Interviewer: Which target are we looking at, and what does its sequence look like?

Designer: A bacterial DUF4926 domain-containing protein. Target sequence: MKSIPLLTLVALTEDLPDHRLTRGQIGTVVEHLEREGEHALLVEFSDENGQTYAMVDIRPDQLMVLHRKTEAA

Interviewer: And the binder at the outset?

Designer: An antibody Fv, with heavy chain H: and light chain L:. Starting design: VH: EVQLVESGPALVKPTQTLTLTCSFSGFSLSTSVTFDSWIRQPPGKALEWLALIVSRRSGDYITYSSSLKTRLTISKDTSKSQVVLTMTNMDPVDTATYYCARIPRDKGIPGNAFELWGRGTLVTVSS VL: QPVLTQPPSASGTPGQRVTISCSGSSSNIGAYSVSWYQQVPGTAPKLLIYGNNKRPSGVPDRFSGSKSATSASLAISGLQSEDEADYYCAASDKSSNLTTVFGGGTKLTVL

Computed backbone of the complex, before any changes:
């Protein structure tokens, strides 16, 4: 699996109830983290006015990359 | 191995502006993102969170305690490895030990928990 | 009044199990993970529990945390004299996980 670049838009594929986040919420990758041999992404979630309301360490398998146009899979 | 040290005046007169500096040493950055806060504790009383600064590639994100935000300014000087808190219009009720604290992202602690703390600096506000 | 409510004191004898409660609301504990801090008088706080129930390296497994609905609990099994300290719970509050509210603290006495 290719690494997700910084500033990529992503959506949650599952709820994160301990962060008040739900499946489908959209965030931006702001950092790559290495944690106890596991790869994680720091994802920043902002409202429609650009106000940040969460920054959370998330596993890549909990995210879906969003594209502006469809690329061949 | 990372150490945080608070510095600033031990005594401040009412109405004056307090400036506190948190200096980081022994620090090894594995990421460009840092999460740093100020927390205070009046003598014999509970901890009170004041502010958070998150330094990241797109700039600094800052948030303050809602009750104190008009009196607080937090900033980071990355060239000196320092975080600075300014609190205006000091009053005797602001007498407290002031701590800086960090959420280390290189260790992946979720939930924004403060793993690293300075020793604290007592600030007394008295005429 | 602190946003998170803790009993002001607790006590136990060596070897006992003691619990310290932290009561909040749907806007904090009900929405965000809980952390716990130990503070020996005259020293800085030390992180004991993060993510509701996880221990950082170096914290003995006799310290445990749990959360149910809008309340959290710190349990200390095998109580020791060095556990005599103040204990604080913390969580984020309202619409942002980038804020912090602390409980009022619990003074634990080992008899």
């Amino acid at each position: 699996m290719k690494s997700i670049p910084l500033l990529t838009l992503v959506a949650l594929t599952e709820d994160l109830p301990d962060h008040r986040l739900t499946r489908g919420q959209i965030g931006t990758v702001v950092e790559h983290l290495e944690r106890e041999g596991e790869h994680a992404l720091l994802v920043e979630f902002s409202d429609e006015n650009g106000q940040t309301y969460a920054m959370v360490d998330i596993r890549p398998d909990q995210l879906m990359v969003l594209h502006r146009k469809t690329e061949a899979a | 191995e990372v150490q945080l040290v608070e510095s600033g005046p031990a005594l401040v007169k009412p109405t004056q502006t307090l400036t506190l500096t948190c200096s980081f040493s022994g620090f090894s950055l594995s990421t460009s993102v840092t999460f740093d806060s100020w927390i205070r504790q009046p003598p014999g009383k509970a901890l009170e969170w004041l502010a958070l600064i998150v330094s990241r590639r797109s700039g600094d994100y800052i948030t303050y305690s809602s009750s104190l935000k008009t009196r607080l300014t937090i900033s980071k000087d990355t060239s000196k490895s320092q975080v600075v808190l300014t609190m205006t219009n000091m009053d005797p009720v602001d007498t407290a030990t002031y701590y800086c604290a960090r959420i280390p992202r290189d260790k992946g602690i979720p939930g924004n928990a403060f793993e690293l703390w300075g020793r604290g600096t007592l600030v007394t506000v008295s005429s | 009044q602190p946003v998170l409510t803790q009993p002001p004191s607790a006590s136990g004898t060596p070897g006992q199990r003691v619990t310290i409660s932290c009561s909040g609301s749907s806007s904090n504990i009900g929405a965000y993970s809980v952390s716990w801090y130990q503070q020996v008088p005259g020293t800085a706080p030390k992180l004991l529990i993060y993510g509701n129930n996880k221990r950082p390296s170096g914290v003995p497994d006799r310290f445990s945390g749990s959360k149910s609905a809008t309340s959290a609990s710190l349990a200390i099994s095998g109580l020791q004299s060095e556990d005599e300290a103040d204990y604080y719970c913390a969580a984020s509050d309202k619409s942002s996980n980038l804020t912090t509210v602390f409980g009022g603290g619990t003074k634990l006495t080992v008899l």

Interviewer: Where does it sit?

Designer: Residues without a prefix are the target's, and numbering runs sequentially along each chain. The modelled site combines the P17–R20 loop, the strand from V30 to E38, and L42 with the T52–D57 stretch. The light chain covers the loop and part of Y53–M55; the heavy chain covers the rest. Structures and outcomes here are all computed, and no experiment has confirmed them.

Interviewer: Trial 1. Is binding impaired by H:V54T/L:Y32W/L:N52F?

Designer: In CDR-H2, H:V54 packs against M55. In the light chain, L:Y32 lies on H19 and R20, and L:N52 hydrogen-bonds to D18. The prediction is yes, impaired, and by a wide margin, so the starting design stays the best. The variant gets no reliable pose, hence no new contacts to read. Phenylalanine can't replace the asparagine's hydrogen bond, which may contribute, but the three mutations aren't separated.

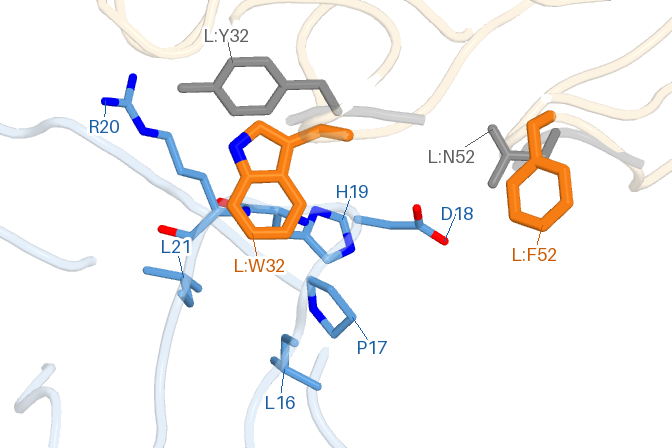
Light-chain mutations Y32W and N52F near target residues D18, H19 and R20, with old side chains gray, new ones orange and the target blue. The close-ups each come from a single predicted structure, whose polar contacts are dashed; only those that persist from model to model count as bonds in the text.

Interviewer: Trial 2. True or false: with H:R56F, the binder no longer binds the target as well as the best design so far.

Designer: H:R56, also in CDR-H2, packs on E44 and M55 and forms a salt bridge with E44. True: it is predicted to bind far less well, and the starting design is kept. Phenylalanine has no charge to offer E44, but without a dependable pose we can't say whether that is the cause.

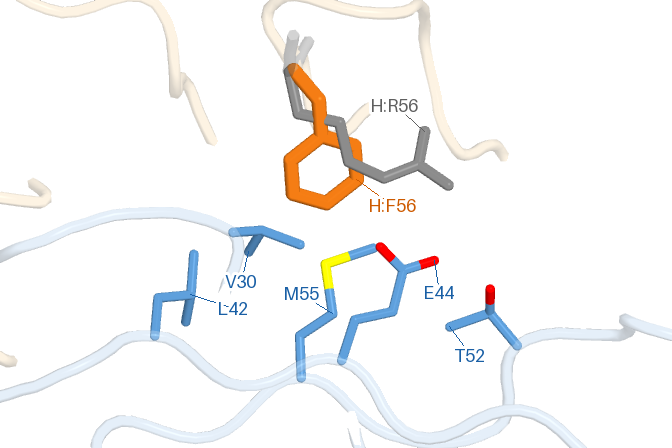
Heavy-chain mutation R56F beside target residues E44 and M55.

Interviewer: Trial 3. Might H:V54S/L:N97P/L:L98I make this a weaker binder of the target?

Designer: H:V54 packs on M55. In CDR-L3, L:N97 pairs backbone to backbone with Y53, packs on A54 and hydrogen-bonds to M55's backbone through its side chain; L:L98 packs on A54 and M55. Yes, a much weaker binder, as predicted, and the best design so far is unchanged. No credible pose emerges. Proline lacks the side-chain amide that reaches M55's backbone, a plausible loss, though the blame can't be divided among the three.

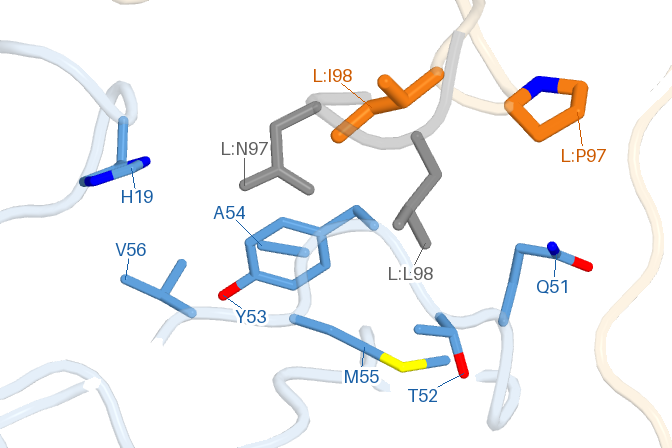
Light-chain mutations N97P and L98I near target residues Y53, A54 and M55.

Interviewer: Trial 4. Is binding impaired by L:Y32N/L:L98F?

Designer: L:Y32 covers H19 and R20, while L:L98 packs on A54 and M55. Impaired, yes, and heavily, according to the prediction; the starting design stands. The model finds no trustworthy placement. Asparagine gives up the aromatic ring over H19 and R20, which may hurt, but L:L98F could equally be responsible.

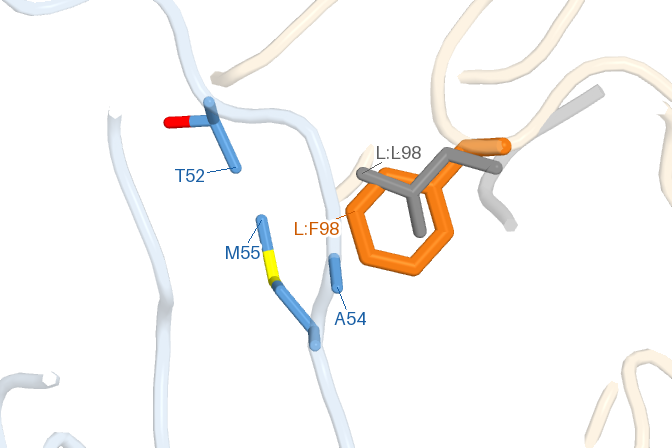
Light-chain mutation L98F near target residues T52, A54 and M55.

Interviewer: Trial 5. True or false: H:G59N/L:A31I/L:S96G leaves the binder worse at binding than the best design so far.

Designer: H:G59, in CDR-H2, has no steady contact. L:A31, in CDR-L1, packs on R20 and pairs with it backbone to backbone; L:S96, in CDR-L3, packs on Y53. True, and the predicted drop is large, so nothing is carried forward. Again there is no usable pose. Glycine has no side chain to rest on Y53, one possible factor among three.

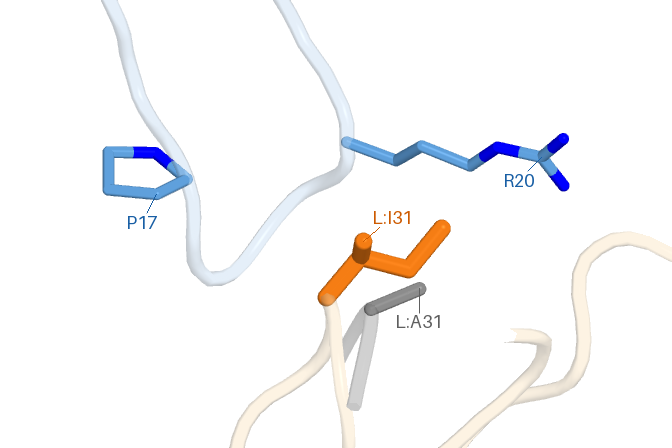
Light-chain mutation A31I near target residues P17 and R20.

Interviewer: Trial 6. I wonder whether H:S32T/H:R56G makes a weaker binder.

Designer: H:S32, in CDR-H1, hydrogen-bonds to E31, and H:R56 has its salt bridge with E44. Not weaker, just about equivalent by prediction; the starting design remains the reference. The pose shifts: H:T32 now packs on M55, and H:G56 only grazes D57. Perhaps the new placement offsets the lost contacts with E31 and E44.

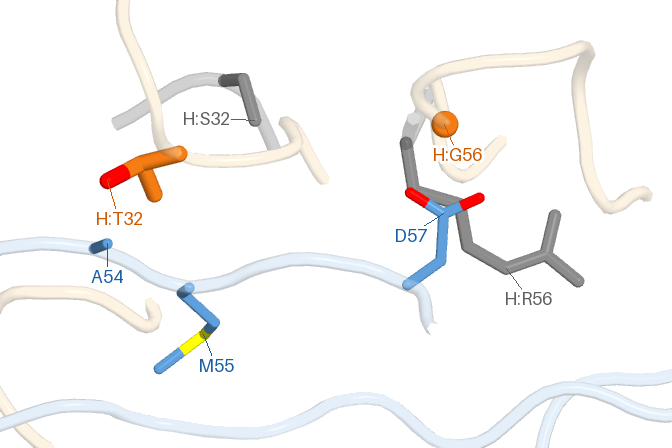
Heavy-chain mutations S32T and R56G near target residues A54, M55 and D57, with the old binder laid onto the new pose.

Interviewer: Trial 7. Is binding impaired by H:R56F/L:A31D/L:K94G?

Designer: H:R56 and L:A31 have the contacts already described, and L:K94, in CDR-L3, makes a backbone hydrogen bond to R20. Not at all: binding is predicted to improve, and this triple mutant becomes the best design so far. H:F56 packs on V30, E31 and M55. L:D31 keeps the backbone pairing with R20 and adds a salt bridge, as opposite charges allow. L:G94 hardly meets R20. Since H:R56F alone did badly in trial 2, the gain seems to depend on its partners, but which one is unresolved.

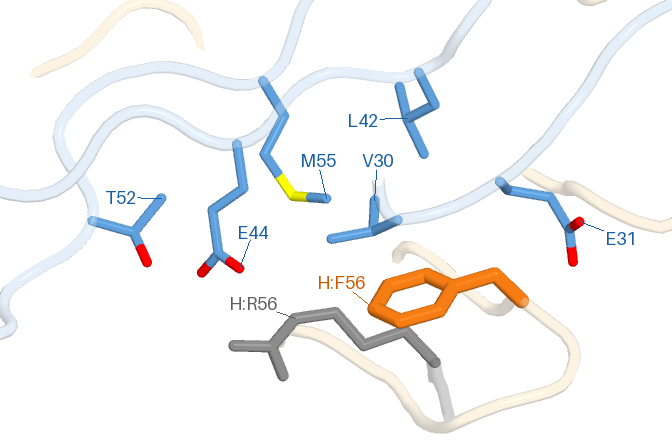
Heavy-chain mutation R56F near target residues V30, E31, E44 and M55.

Interviewer: Trial 8. True or false: with H:F56L/L:Y32M/L:G94V, the binder no longer matches the best design so far.

Designer: H:F56 packs on V30, E31 and M55, L:Y32 on H19 and R20, and L:G94 makes little contact. True; it is predicted to bind less well, so the trial 7 design stays. H:L56 loses E31, and L:M32 loses R20, although L:V94 now packs there. Trading two aromatic rings for smaller or more flexible side chains may cost packing, but the mutations came together.

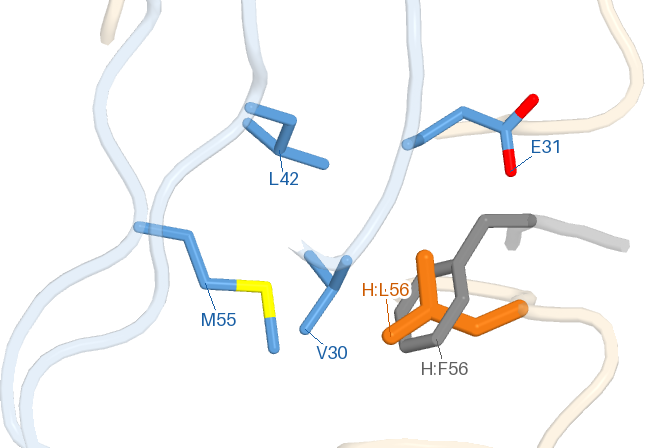
Heavy-chain mutation F56L near target residues V30, E31, L42 and M55.

Interviewer: Trial 9. Could L:S33A make this a weaker binder?

Designer: L:S33, in CDR-L1, packs on D18 and pairs with it backbone to backbone. Not weaker, just equivalent in the prediction, and the best design so far doesn't change. L:A33 keeps both contacts, which suggests the serine's hydroxyl contributes little here.

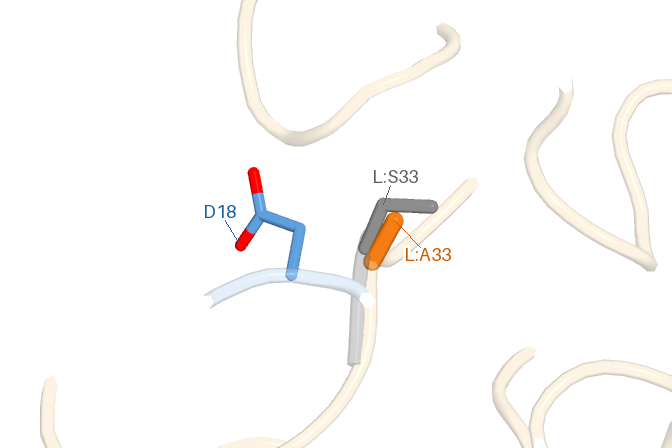
Light-chain mutation S33A beside target residue D18.

Interviewer: Trial 10. Is binding impaired by H:P110F?

Designer: H:P110, in CDR-H3, packs on V56. Yes, severely impaired, the model predicts, and the mutation is dropped. It stands alone, so the loss belongs to it. No convincing pose shows how, but the much larger phenylalanine ring may not fit where proline did.

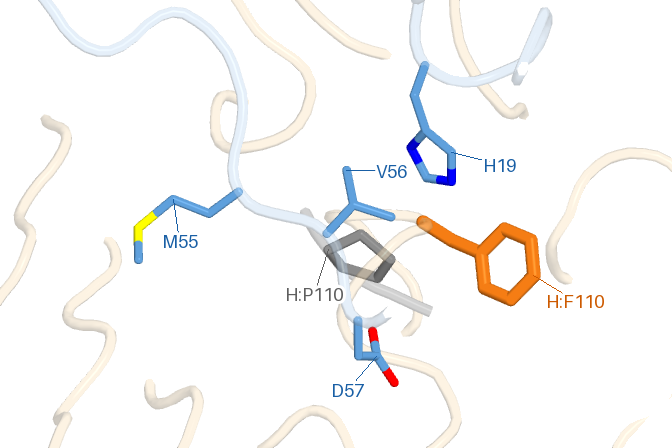
Heavy-chain mutation P110F near target residues H19, M55, V56 and D57.

Interviewer: Trial 11. True or false: H:G108K makes the binder worse than the best design so far.

Designer: H:G108, in CDR-H3, only brushes R35 and D57. False; it is predicted to bind better, and H:K108 is carried forward. Its backbone hydrogen-bonds to E36, while its side chain packs on E36 and E38 and forms a salt bridge with E38. A positive charge beside two acidic residues probably explains the gain.

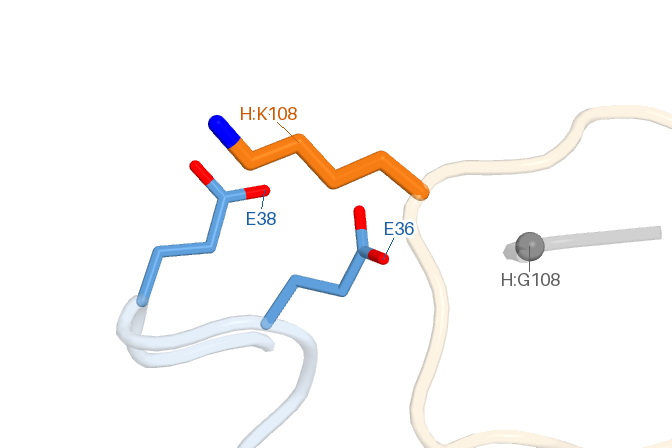
Heavy-chain mutation G108K near target residues E36 and E38, with the old binder laid onto the new pose.

Interviewer: Trial 12. Would H:F35L/H:Y61F/L:S96G give a weaker binder?

Designer: H:F35, in CDR-H1, packs on L42; H:Y61, in CDR-H2, on T52 and M55; L:S96 on Y53. Yes, a far weaker one by prediction, and the trial 11 design is retained. No firm pose is available. Leucine and glycine both offer less surface than the residues they replace, which may matter, but no single mutation can be blamed.

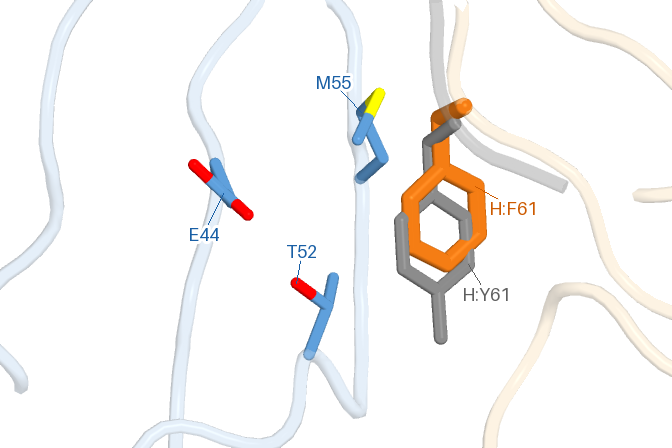
Heavy-chain mutation Y61F near target residues E44, T52 and M55.

Interviewer: Trial 13. Is binding impaired by H:G111T/L:S33A?

Designer: H:G111, in CDR-H3, comes only marginally near H19, and L:S33 has its backbone pairing with D18. No, it's enhanced, according to the prediction, and both mutations enter the best design so far. Yet H:T111 makes no steady contact, L:A33 repeats the serine's, and H:K107 stops packing on E36. The contacts don't explain the gain. L:S33A alone was neutral in trial 9, before H:K108 was present, so H:G111T may matter, but that is unproven.

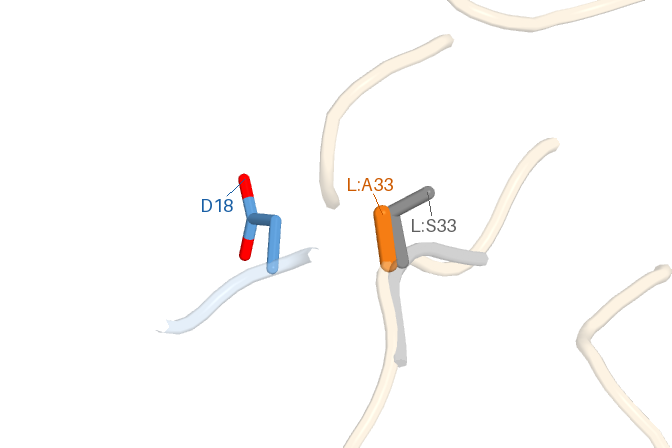
Light-chain mutation S33A beside target residue D18, in the design that also carries the heavy-chain mutation G111T.

Interviewer: Trial 14. True or false: H:D106Y/H:K107E/L:Y32N makes binding worse than in the best design so far.

Designer: In CDR-H3, H:D106 pairs backbone to backbone with E36, and H:K107 lies near R35 and E36. L:Y32 covers H19 and R20. True; binding is predicted to be far worse, and the trial 13 design holds its place. The pose can't be trusted. H:K107E puts a negative charge near E36, a possible source of repulsion, but the three aren't isolated.

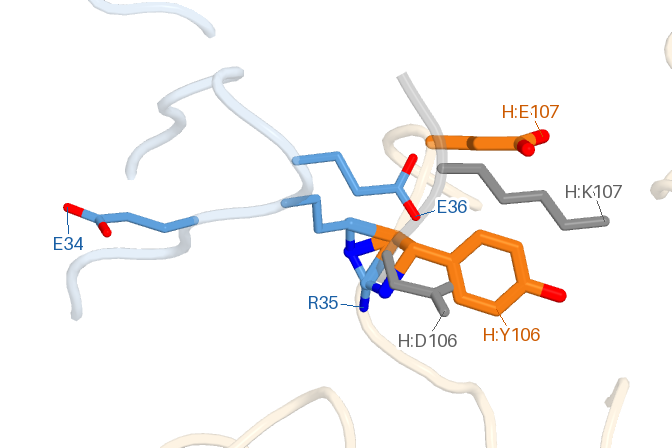
Heavy-chain mutations D106Y and K107E near target residues E34, R35 and E36.

Interviewer: Trial 15. Might H:F35K/H:D106E/L:D31R weaken the binder?

Designer: H:F35 packs on L42, H:D106 pairs with E36's backbone, and L:D31 has its salt bridge with R20. Yes, it's predicted to be much weaker, so the best design so far is kept. The pose changes. H:K35 gains a salt bridge with E31, but H:E106 and L:R31 have no steady contact. Placing arginine opposite R20 sets like charges against each other, a likely but unseparated contributor.

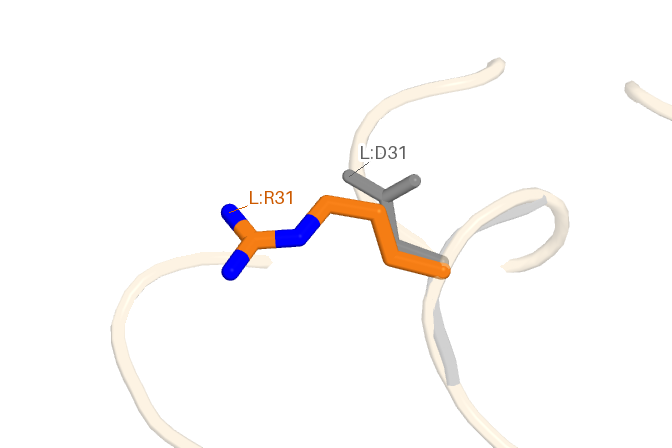
Light-chain mutation D31R, with the old binder laid onto the new pose and no target residue close enough to be drawn.

Interviewer: Trial 16. Is binding impaired by H:V33Y/H:R105Y/L:N52D?

Designer: H:V33, in CDR-H1, packs on E31, L33 and L42; H:R105, in CDR-H3, forms a salt bridge with D57; L:N52 hydrogen-bonds to D18. Yes, very badly impaired in the prediction, and the trial 13 design remains the best. There is no solid pose. Tyrosine can't supply arginine's charge to D57, which may be part of it, but the mutations weren't tested separately.

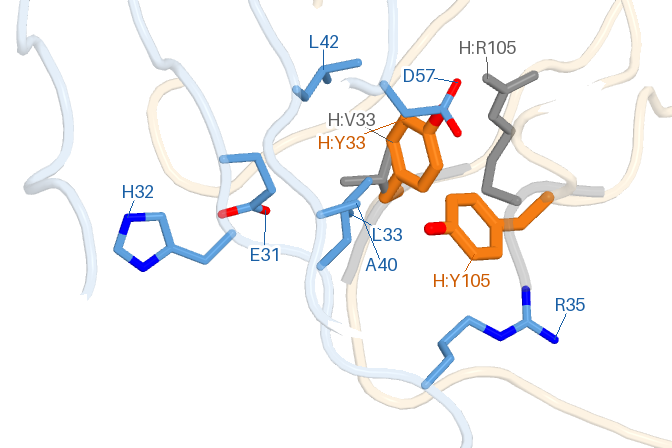
Heavy-chain mutations V33Y and R105Y near target residues E31, L33, L42 and D57.

Interviewer: So which design finishes on top?

Designer: The one from trial 13, predicted to bind far better than the start. It carries H:R56F/H:G108K/H:G111T/L:A31D/L:S33A/L:K94G. Final design: VH: EVQLVESGPALVKPTQTLTLTCSFSGFSLSTSVTFDSWIRQPPGKALEWLALIVSFRSGDYITYSSSLKTRLTISKDTSKSQVVLTMTNMDPVDTATYYCARIPRDKKIPTNAFELWGRGTLVTVSS VL: QPVLTQPPSASGTPGQRVTISCSGSSSNIGDYAVSWYQQVPGTAPKLLIYGNNKRPSGVPDRFSGSKSATSASLAISGLQSEDEADYYCAASDGSSNLTTVFGGGTKLTVL

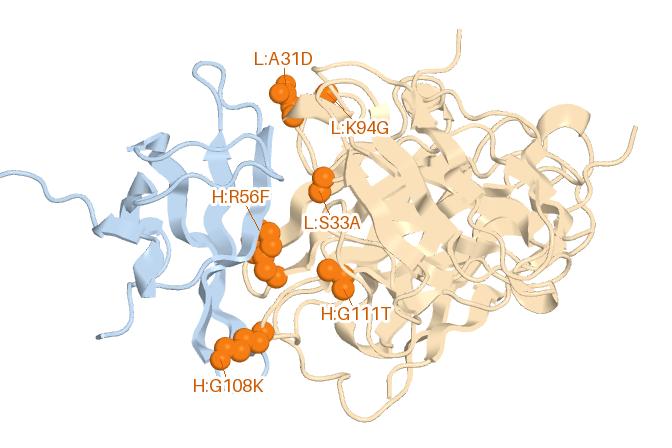
The whole final complex, with the target pale blue, the binder pale orange and the side chains that differ from the start shown as orange spheres.

Interviewer: What does this target want from a binder?

Designer: Over L42 and M55, the predictions favor nonpolar and aromatic side chains: H:V33, H:F35, H:V54, H:F56, H:Y61 and L:L98. H:F56 comes with a caution, since it failed alone on the starting design and succeeded only with L:D31 and L:G94.

Charge should complement the target. H:R105 suits D57, L:D31 suits R20, and H:K108 suits the E36 and E38 patch, the clearest single gain. Its salt bridge with E38 isn't listed in the final pose, though its packing there is.

At the loop, L:Y32 is best left aromatic and L:N52 able to hydrogen-bond to D18. L:N97 is worth keeping for its bonds to H19, Y53 and M55, and L:S96 for its packing on Y53. Every change at these four came in a losing group, so that evidence is suggestive only. At L:33, alanine does as well as serine.

What to avoid is bulk at H:P110, the one clear single-mutation warning in the final background's lineage, and, more tentatively, like charges facing R20 or E36.